A tryptophan sits on a strand of the lysozyme inhibitor from *Defluviicoccus vanus*, in a site otherwise built mostly of loops. That protein was the target for a 63-residue minibinder. All structures and binding effects here were computed, and would need confirming by experiment.

Target: MLPQGVCQMDATSFSPISPLGRWITAGVAGAVLMALLSVQPAPAATTELPKASAWNGKYPFDQKPGFYANAALKQATTALIGATRYKEVMLGWSVAAPIVTDGDALLAWGCKPHDCGDNHQSTLIDAGKVAICILQGGTATWYAEGLAKPVSSRITGDGSTACQFETVSQARQSLAAARR

Starting binder: MSKKKIYTEKELDEYLKNNPKFKKKFDFIFGKNPPKDKFEFDPENLSLYFGGREIKYREEYLQ

The two are predicted to dock like this:
Amino acid sequence: MLPQGVCQMDATSFSPISPLGRWITAGVAGAVLMALLSVQPAPAATTELPKASAWNGKYPFDQKPGFYANAALKQATTALIGATRYKEVMLGWSVAAPIVTDGDALLAWGCKPHDCGDNHQSTLIDAGKVAICILQGGTATWYAEGLAKPVSSRITGDGSTACQFETVSQARQSLAAARR
Amino acid sequence: MSKKKIYTEKELDEYLKNNPKFKKKFDFIFGKNPPKDKFEFDPENLSLYFGGREIKYREEYLQ
Repeated sequence: MLPQGVCQMDATSFSPISPLGRWITAGVAGAVLMALLSVQPAPAATTELPKASAWNGKYPFDQKPGFYANAALKQATTALIGATRYKEVMLGWSVAAPIVTDGDALLAWGCKPHDCGDNHQSTLIDAGKVAICILQGGTATWYAEGLAKPVSSRITGDGSTACQFETVSQARQSLAAARR
Repeated sequence: MSKKKIYTEKELDEYLKNNPKFKKKFDFIFGKNPPKDKFEFDPENLSLYFGGREIKYREEYLQ
């Protein structure tokens, strides 16, 4: 009964219940692998990106903190466009429409007072990733996670709509074109 | 009363000329060079729309 006694004591003593140390070891290896694979500086330790269920049909300023002031979105936005443009464009362009959604994806739009037709932005949150289209100074630019460099197009003519999208699908199509 | 109306450029320009309260709001948002085909307005309620969604200015919304 030597192997069975040892095996049953070992199975009982070292089952997942007893070895939270075993779970910890497997969990630590899993956590280490997840941390190494993600290489994402702990945005999960601070906040989540804004959720579709919380913002669908809301203006970006309907809640406190505001949509663009969400810590995860602020961090992602600042990484994409820089702190100066974040303050000027995301916080400072105060004309807005309600946020639209498609499943878990969100699309926010805003524009510059007095210059809305020539200065606007759309922010797409899709599959946990942030992408921002900014029209400013006659140039439409996509900033997105996974783009090595922003993708710009020179826009001629008045009242361009290059970064204005009515639906998440339209924004996805525009971003996909910029990625090619 | 119509909920919204699509105006030609000439119709919009004439409306703005004859409705100075709405023109102030319109000019505050768009300035001199509005996108011509993306925005709709409801003259009865002095409201502007983008993709069926009412446009608001943050200061008008904060008390």

The binder's second helix lay against target residues P113, H114 and C116, while a later loop covered the tryptophan, W109, and followed S94 to P98. Residue numbers above 63 always belong to the target. Each trial modified the best design so far, called the reference.

Trial 1 combined F30K and I55M. F30 had rested on target C116, and I55 on W109. With these substitutions, binding was expected to decrease. K30 only grazed the target, M55 still met W109, and binder I29 lost its backbone hydrogen bonds to H114 and C116. Removing the ring may have unseated the helix.

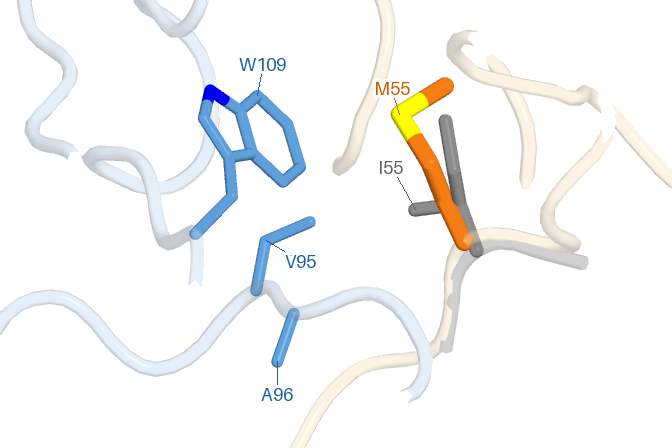
I55M near target V95, A96 and W109, with the old side chain gray, the new one orange and the target blue. In every panel, a dashed line is a polar contact in that particular model; some don't hold up in repeat predictions, and the text doesn't count them.

Trial 2 made N18K, F28V and L48I. Only F28 had steady contacts, with target P113 and H114. The model said the interface strengthened, and this became the reference. V28 kept the hydrogen bonds to H114, binder D27 added another, and I55 reached V95. A smaller side chain perhaps let the helix settle, though the other substitutions may have contributed.

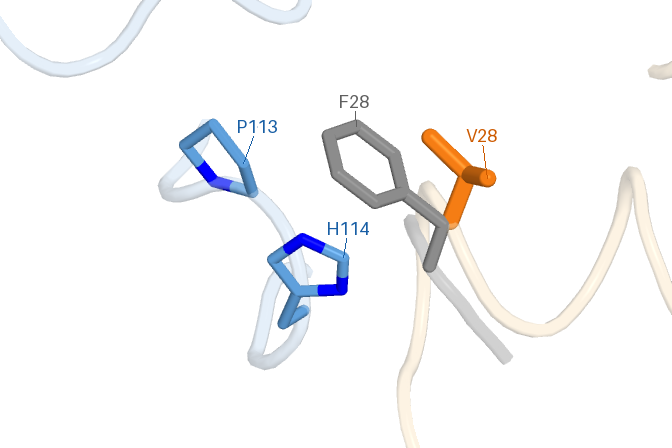
F28V beside target P113 and H114.

Trial 3 paired V28A, at the H114 contact, with D37T, where the aspartate brushed T161. Introducing them was predicted to leave binding about the same, so the reference stayed. A28 lost its packing but kept its backbone bonds, while T37 met S160 and hydrogen-bonded to Q164. Gain and loss may have cancelled.

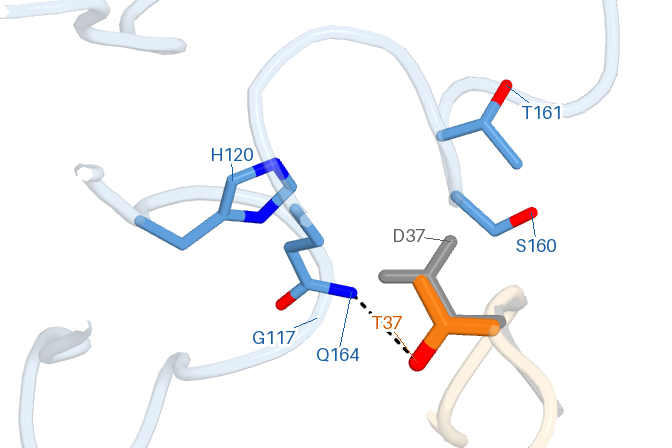
D37T near target S160, T161 and Q164.

Trial 4 brought D27F, F30R and F50H. D27 had bonded to H114, F30 touched C116, and F50 lay against W109 and Q164 to E166. The computed verdict was that the set seemed to hurt binding badly. The binder could not be placed reliably, possibly because two hydrophobic contacts had turned polar at once.

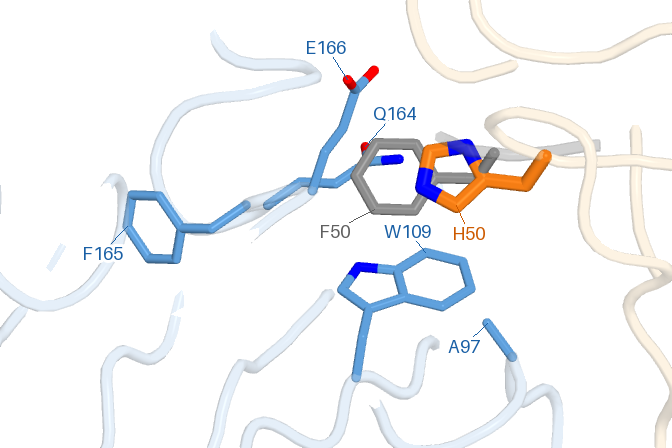
F50H near target W109, Q164, F165 and E166.

Trial 5 tried F30M, G31R and F39M, at positions that had touched C116, skimmed H114 and leaned on W109, respectively. Together they greatly weakened predicted binding. No dependable bound structure emerged, leaving no contacts to explain why.

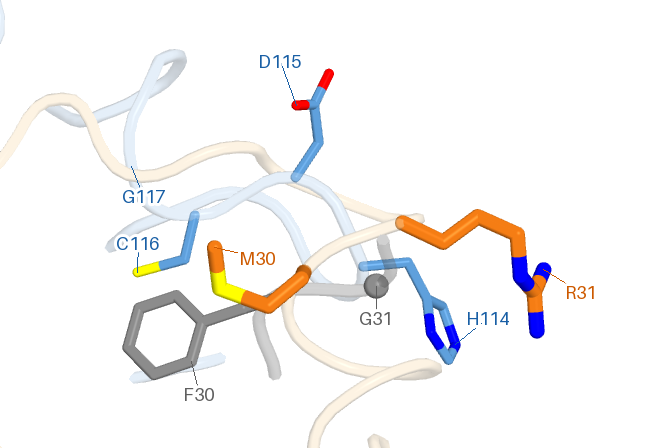
F30M and G31R laid onto the reference pose, near target H114, D115, C116 and G117.

Trial 6 combined F30M, E54K and I55R. F30 had met C116, the E54 backbone bonded to target Y59, and I55 nestled among V95, A97 and W109. Of the two designs, the reference was by far the better predicted binder. K54 kept its bond, but R55 left V95, M30 hardly reached C116, and the helix lost hydrogen bonds. The hydrophobic patch around W109 probably suited a charge poorly.

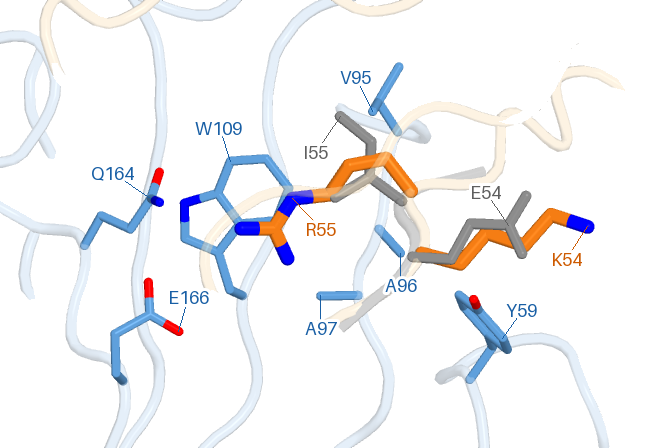
I55R and E54K near target Y59, V95, A97 and W109.

Trial 7 made F30Y, G31I, I55M and L62F. F30 and I55 had held C116 and the W109 patch, while G31 grazed H114 and L62 grazed S94. With all four in place, binding was expected to fall. Y30 retained C116 and I31 gained a backbone bond to H114, but M55 lost A97, binder F39 left W109, and F62 had no steady partner. Poorer packing around the tryptophan may have outweighed the gains.

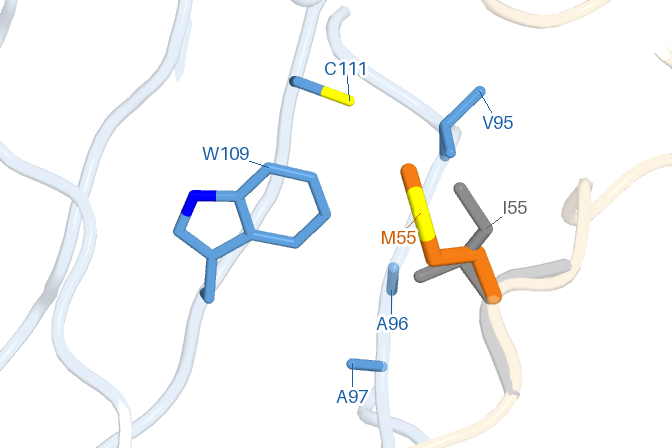
I55M among target V95, A96, A97 and W109.

Trial 8 paired F39V with Y57W. F39 had touched W109, and Y57 lay on V95 and P113. The model found the interface about as strong as before, and the reference stood. V39 lost contact, while W57 kept both partners and added a hydrogen bond to S94, plausibly an even trade.

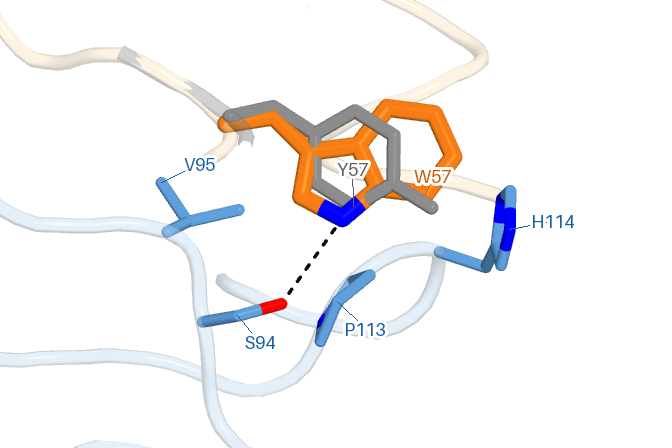
Y57W beside target S94, V95 and P113.

Trial 9 tried V28T, N33F and R53F. V28 had held H114, and N33 skimmed D115 and D118. R53 lay across A97, P98 and V100, bonding to the backbone of P98 and F165. Introducing the three left predicted binding roughly level, so none was kept. T28 behaved like valine, F33 brushed G117, and F53 retained only its packing on P98. New contacts elsewhere, including binder P35 with G159, may have compensated.

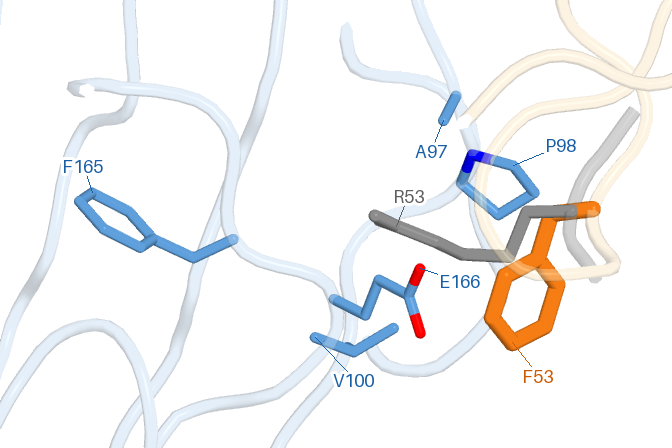
R53F near target A97, P98, V100 and F165.

Trial 10 made I6K and L46E, at positions with no steady target contact. In the prediction, the pair seemed to help binding, and it was carried forward. Neither new residue engaged the target, but binder R58 gained a salt bridge to target D62 and binder L62 reached P113, while F39 left W109. Any benefit was presumably indirect.

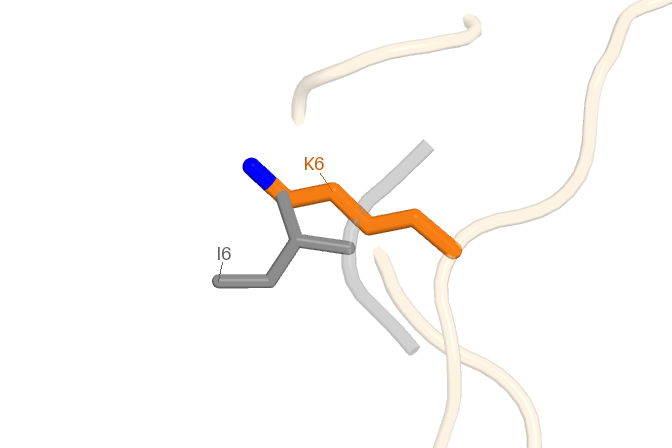
I6K, with no target residue close enough to draw.

Trial 11 combined D37S, F39I, F41L and Y61F. D37 had sat near the like-charged D158, and F39 and F41 lacked steady contacts. Binder Y61 touched target F61 and bonded through its backbone to S94. The set improved predicted binding and became the reference. S37 hydrogen-bonded to D158, the new phenylalanine kept the tyrosine's contacts, and binder F50 gained C116, S160 and T161. Relief of charge repulsion was a plausible reason, though untested alone.

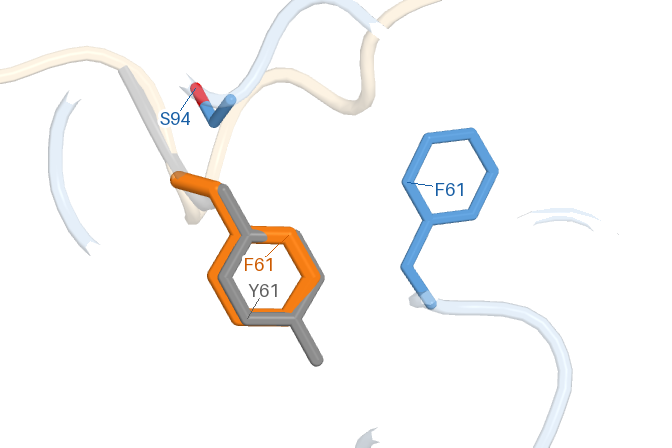
Binder Y61F beside target F61 and S94.

Trial 12 paired I55M with L62S. I55 had fitted against V95, A96, A97 and W109, and L62 against P113. Between variant and reference, the model strongly preferred the reference. M55 reached C116 but lost A96 and A97, and S62 let go of the target. Flexible methionine may have filled the patch less snugly than branched isoleucine, although losing the leucine could also have mattered.

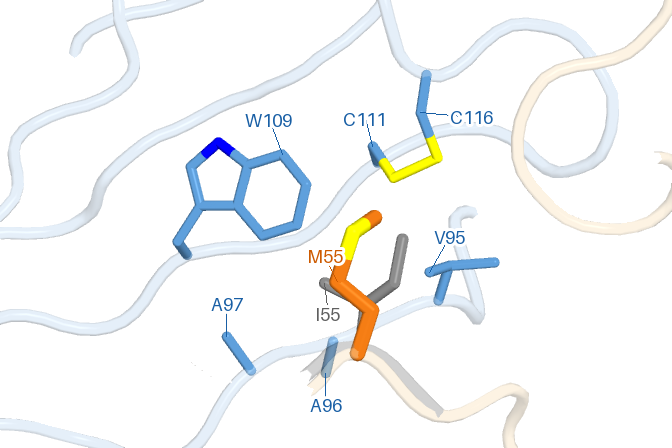
I55M near target V95, A96, A97, W109 and C116.

Trial 13 made E54Y and I55R, changing the residue bonded to target Y59 and its neighbor on the W109 patch. With both present, binding was expected to drop sharply. The variant had no trustworthy bound position, a result consistent with the patch disfavoring charge, though the tyrosine's role was unknown.

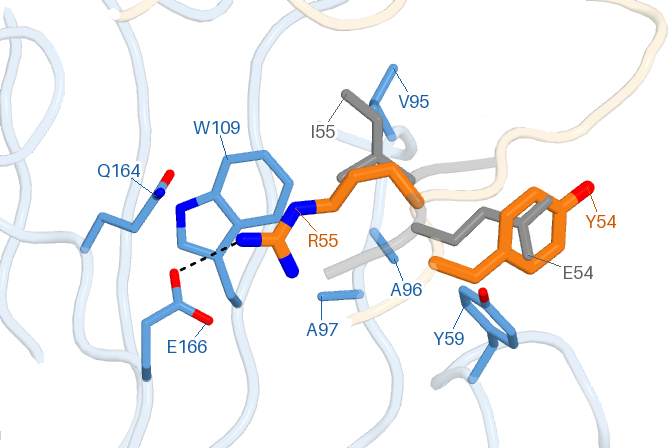
I55R and E54Y near target Y59, V95, A97 and W109.

Trial 14 tried E54S and R58F. E54 had bonded to target Y59, while R58 engaged target F61 and paired with target D62. The model said the interface weakened. S54 kept its backbone bond, and F58 found target Y59, F61, S94 and A96. Those contacts apparently did not repay the lost salt bridge and the binder tail's lost hold on P113.

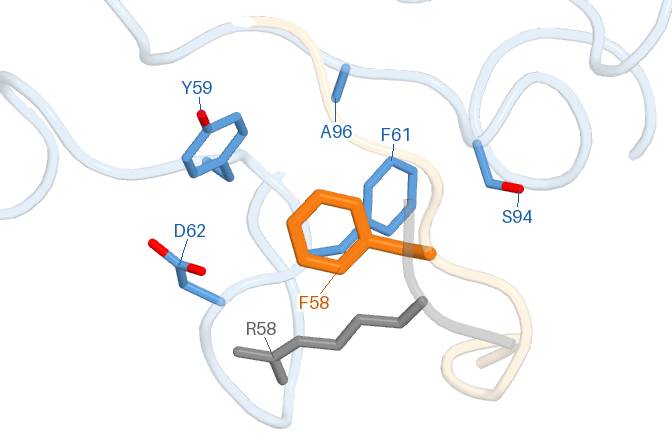
R58F among target Y59, F61, D62, S94 and A96.

Trial 15 brought K4P, L12I and P43L, all at positions without steady target contacts. Introducing them was predicted to raise binding, and they joined the reference. All three stayed off the interface, while binder K38 formed a salt bridge with D158 and S37 lost its bond there. The contacts did not reveal how these substitutions acted.

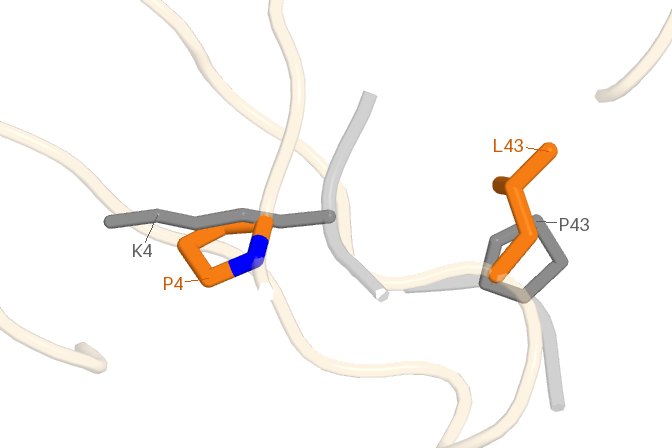
K4P and P43L, with no target residue close enough to draw.

Trial 16 combined I55K, K56F and L62Y. I55 had filled the W109 patch, K56 touched target Y59 and bonded to the A96 backbone, and L62 met P113. The computed assessment was that they seemed to hurt binding severely. F56 and Y62 preserved their contacts, but K55 kept only W109, again suggesting that a long, charged side chain fitted poorly there.

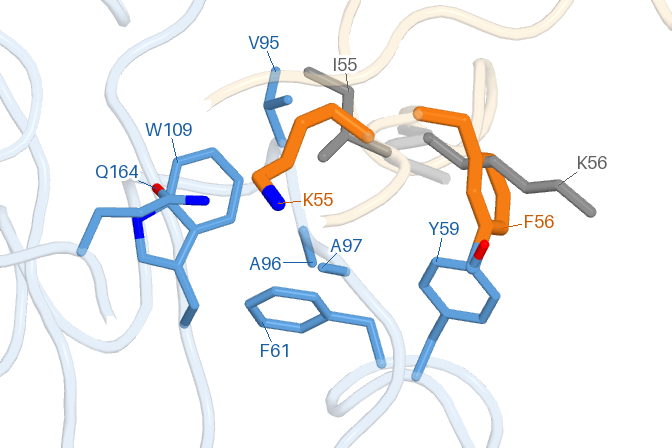
I55K and K56F near target Y59, V95, A96, A97 and W109.

The best design came from trial 15 and was predicted to bind far better than the start. It carried K4P, I6K, L12I, N18K, F28V, D37S, F39I, F41L, P43L, L46E, L48I and Y61F.

Final binder: MSKPKKYTEKEIDEYLKKNPKFKKKFDVIFGKNPPKSKIELDLENESIYFGGREIKYREEFLQ

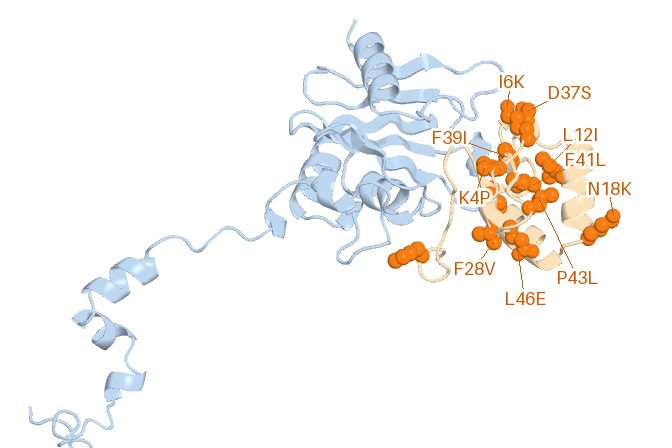
The final complex, with the target pale blue, the binder pale orange and side chains changed from the start as orange spheres.

For this target, the predictions favored a hydrophobic center: binder I55 on V95, A96, A97 and W109, F50 on W109 and Q164, and I29 and F30 on C116. Every variant that replaced I55 or F30 fared worse, although neither was ever changed alone. Backbone hydrogen bonds from binder positions 27 to 29 held the H114 region, with small side chains accepted at 28, while positions 54 and 56 bonded to target Y59 and A96.

At the rim, the predictions favored binder R58 and K38 opposite target D62 and D158, a neutral polar residue at 37, and leucine at 62 against P113. They argued against an acid facing D158, against methionine or a positive charge at binder positions 30 and 55, and against trading the salt bridge at 58 for an aromatic ring.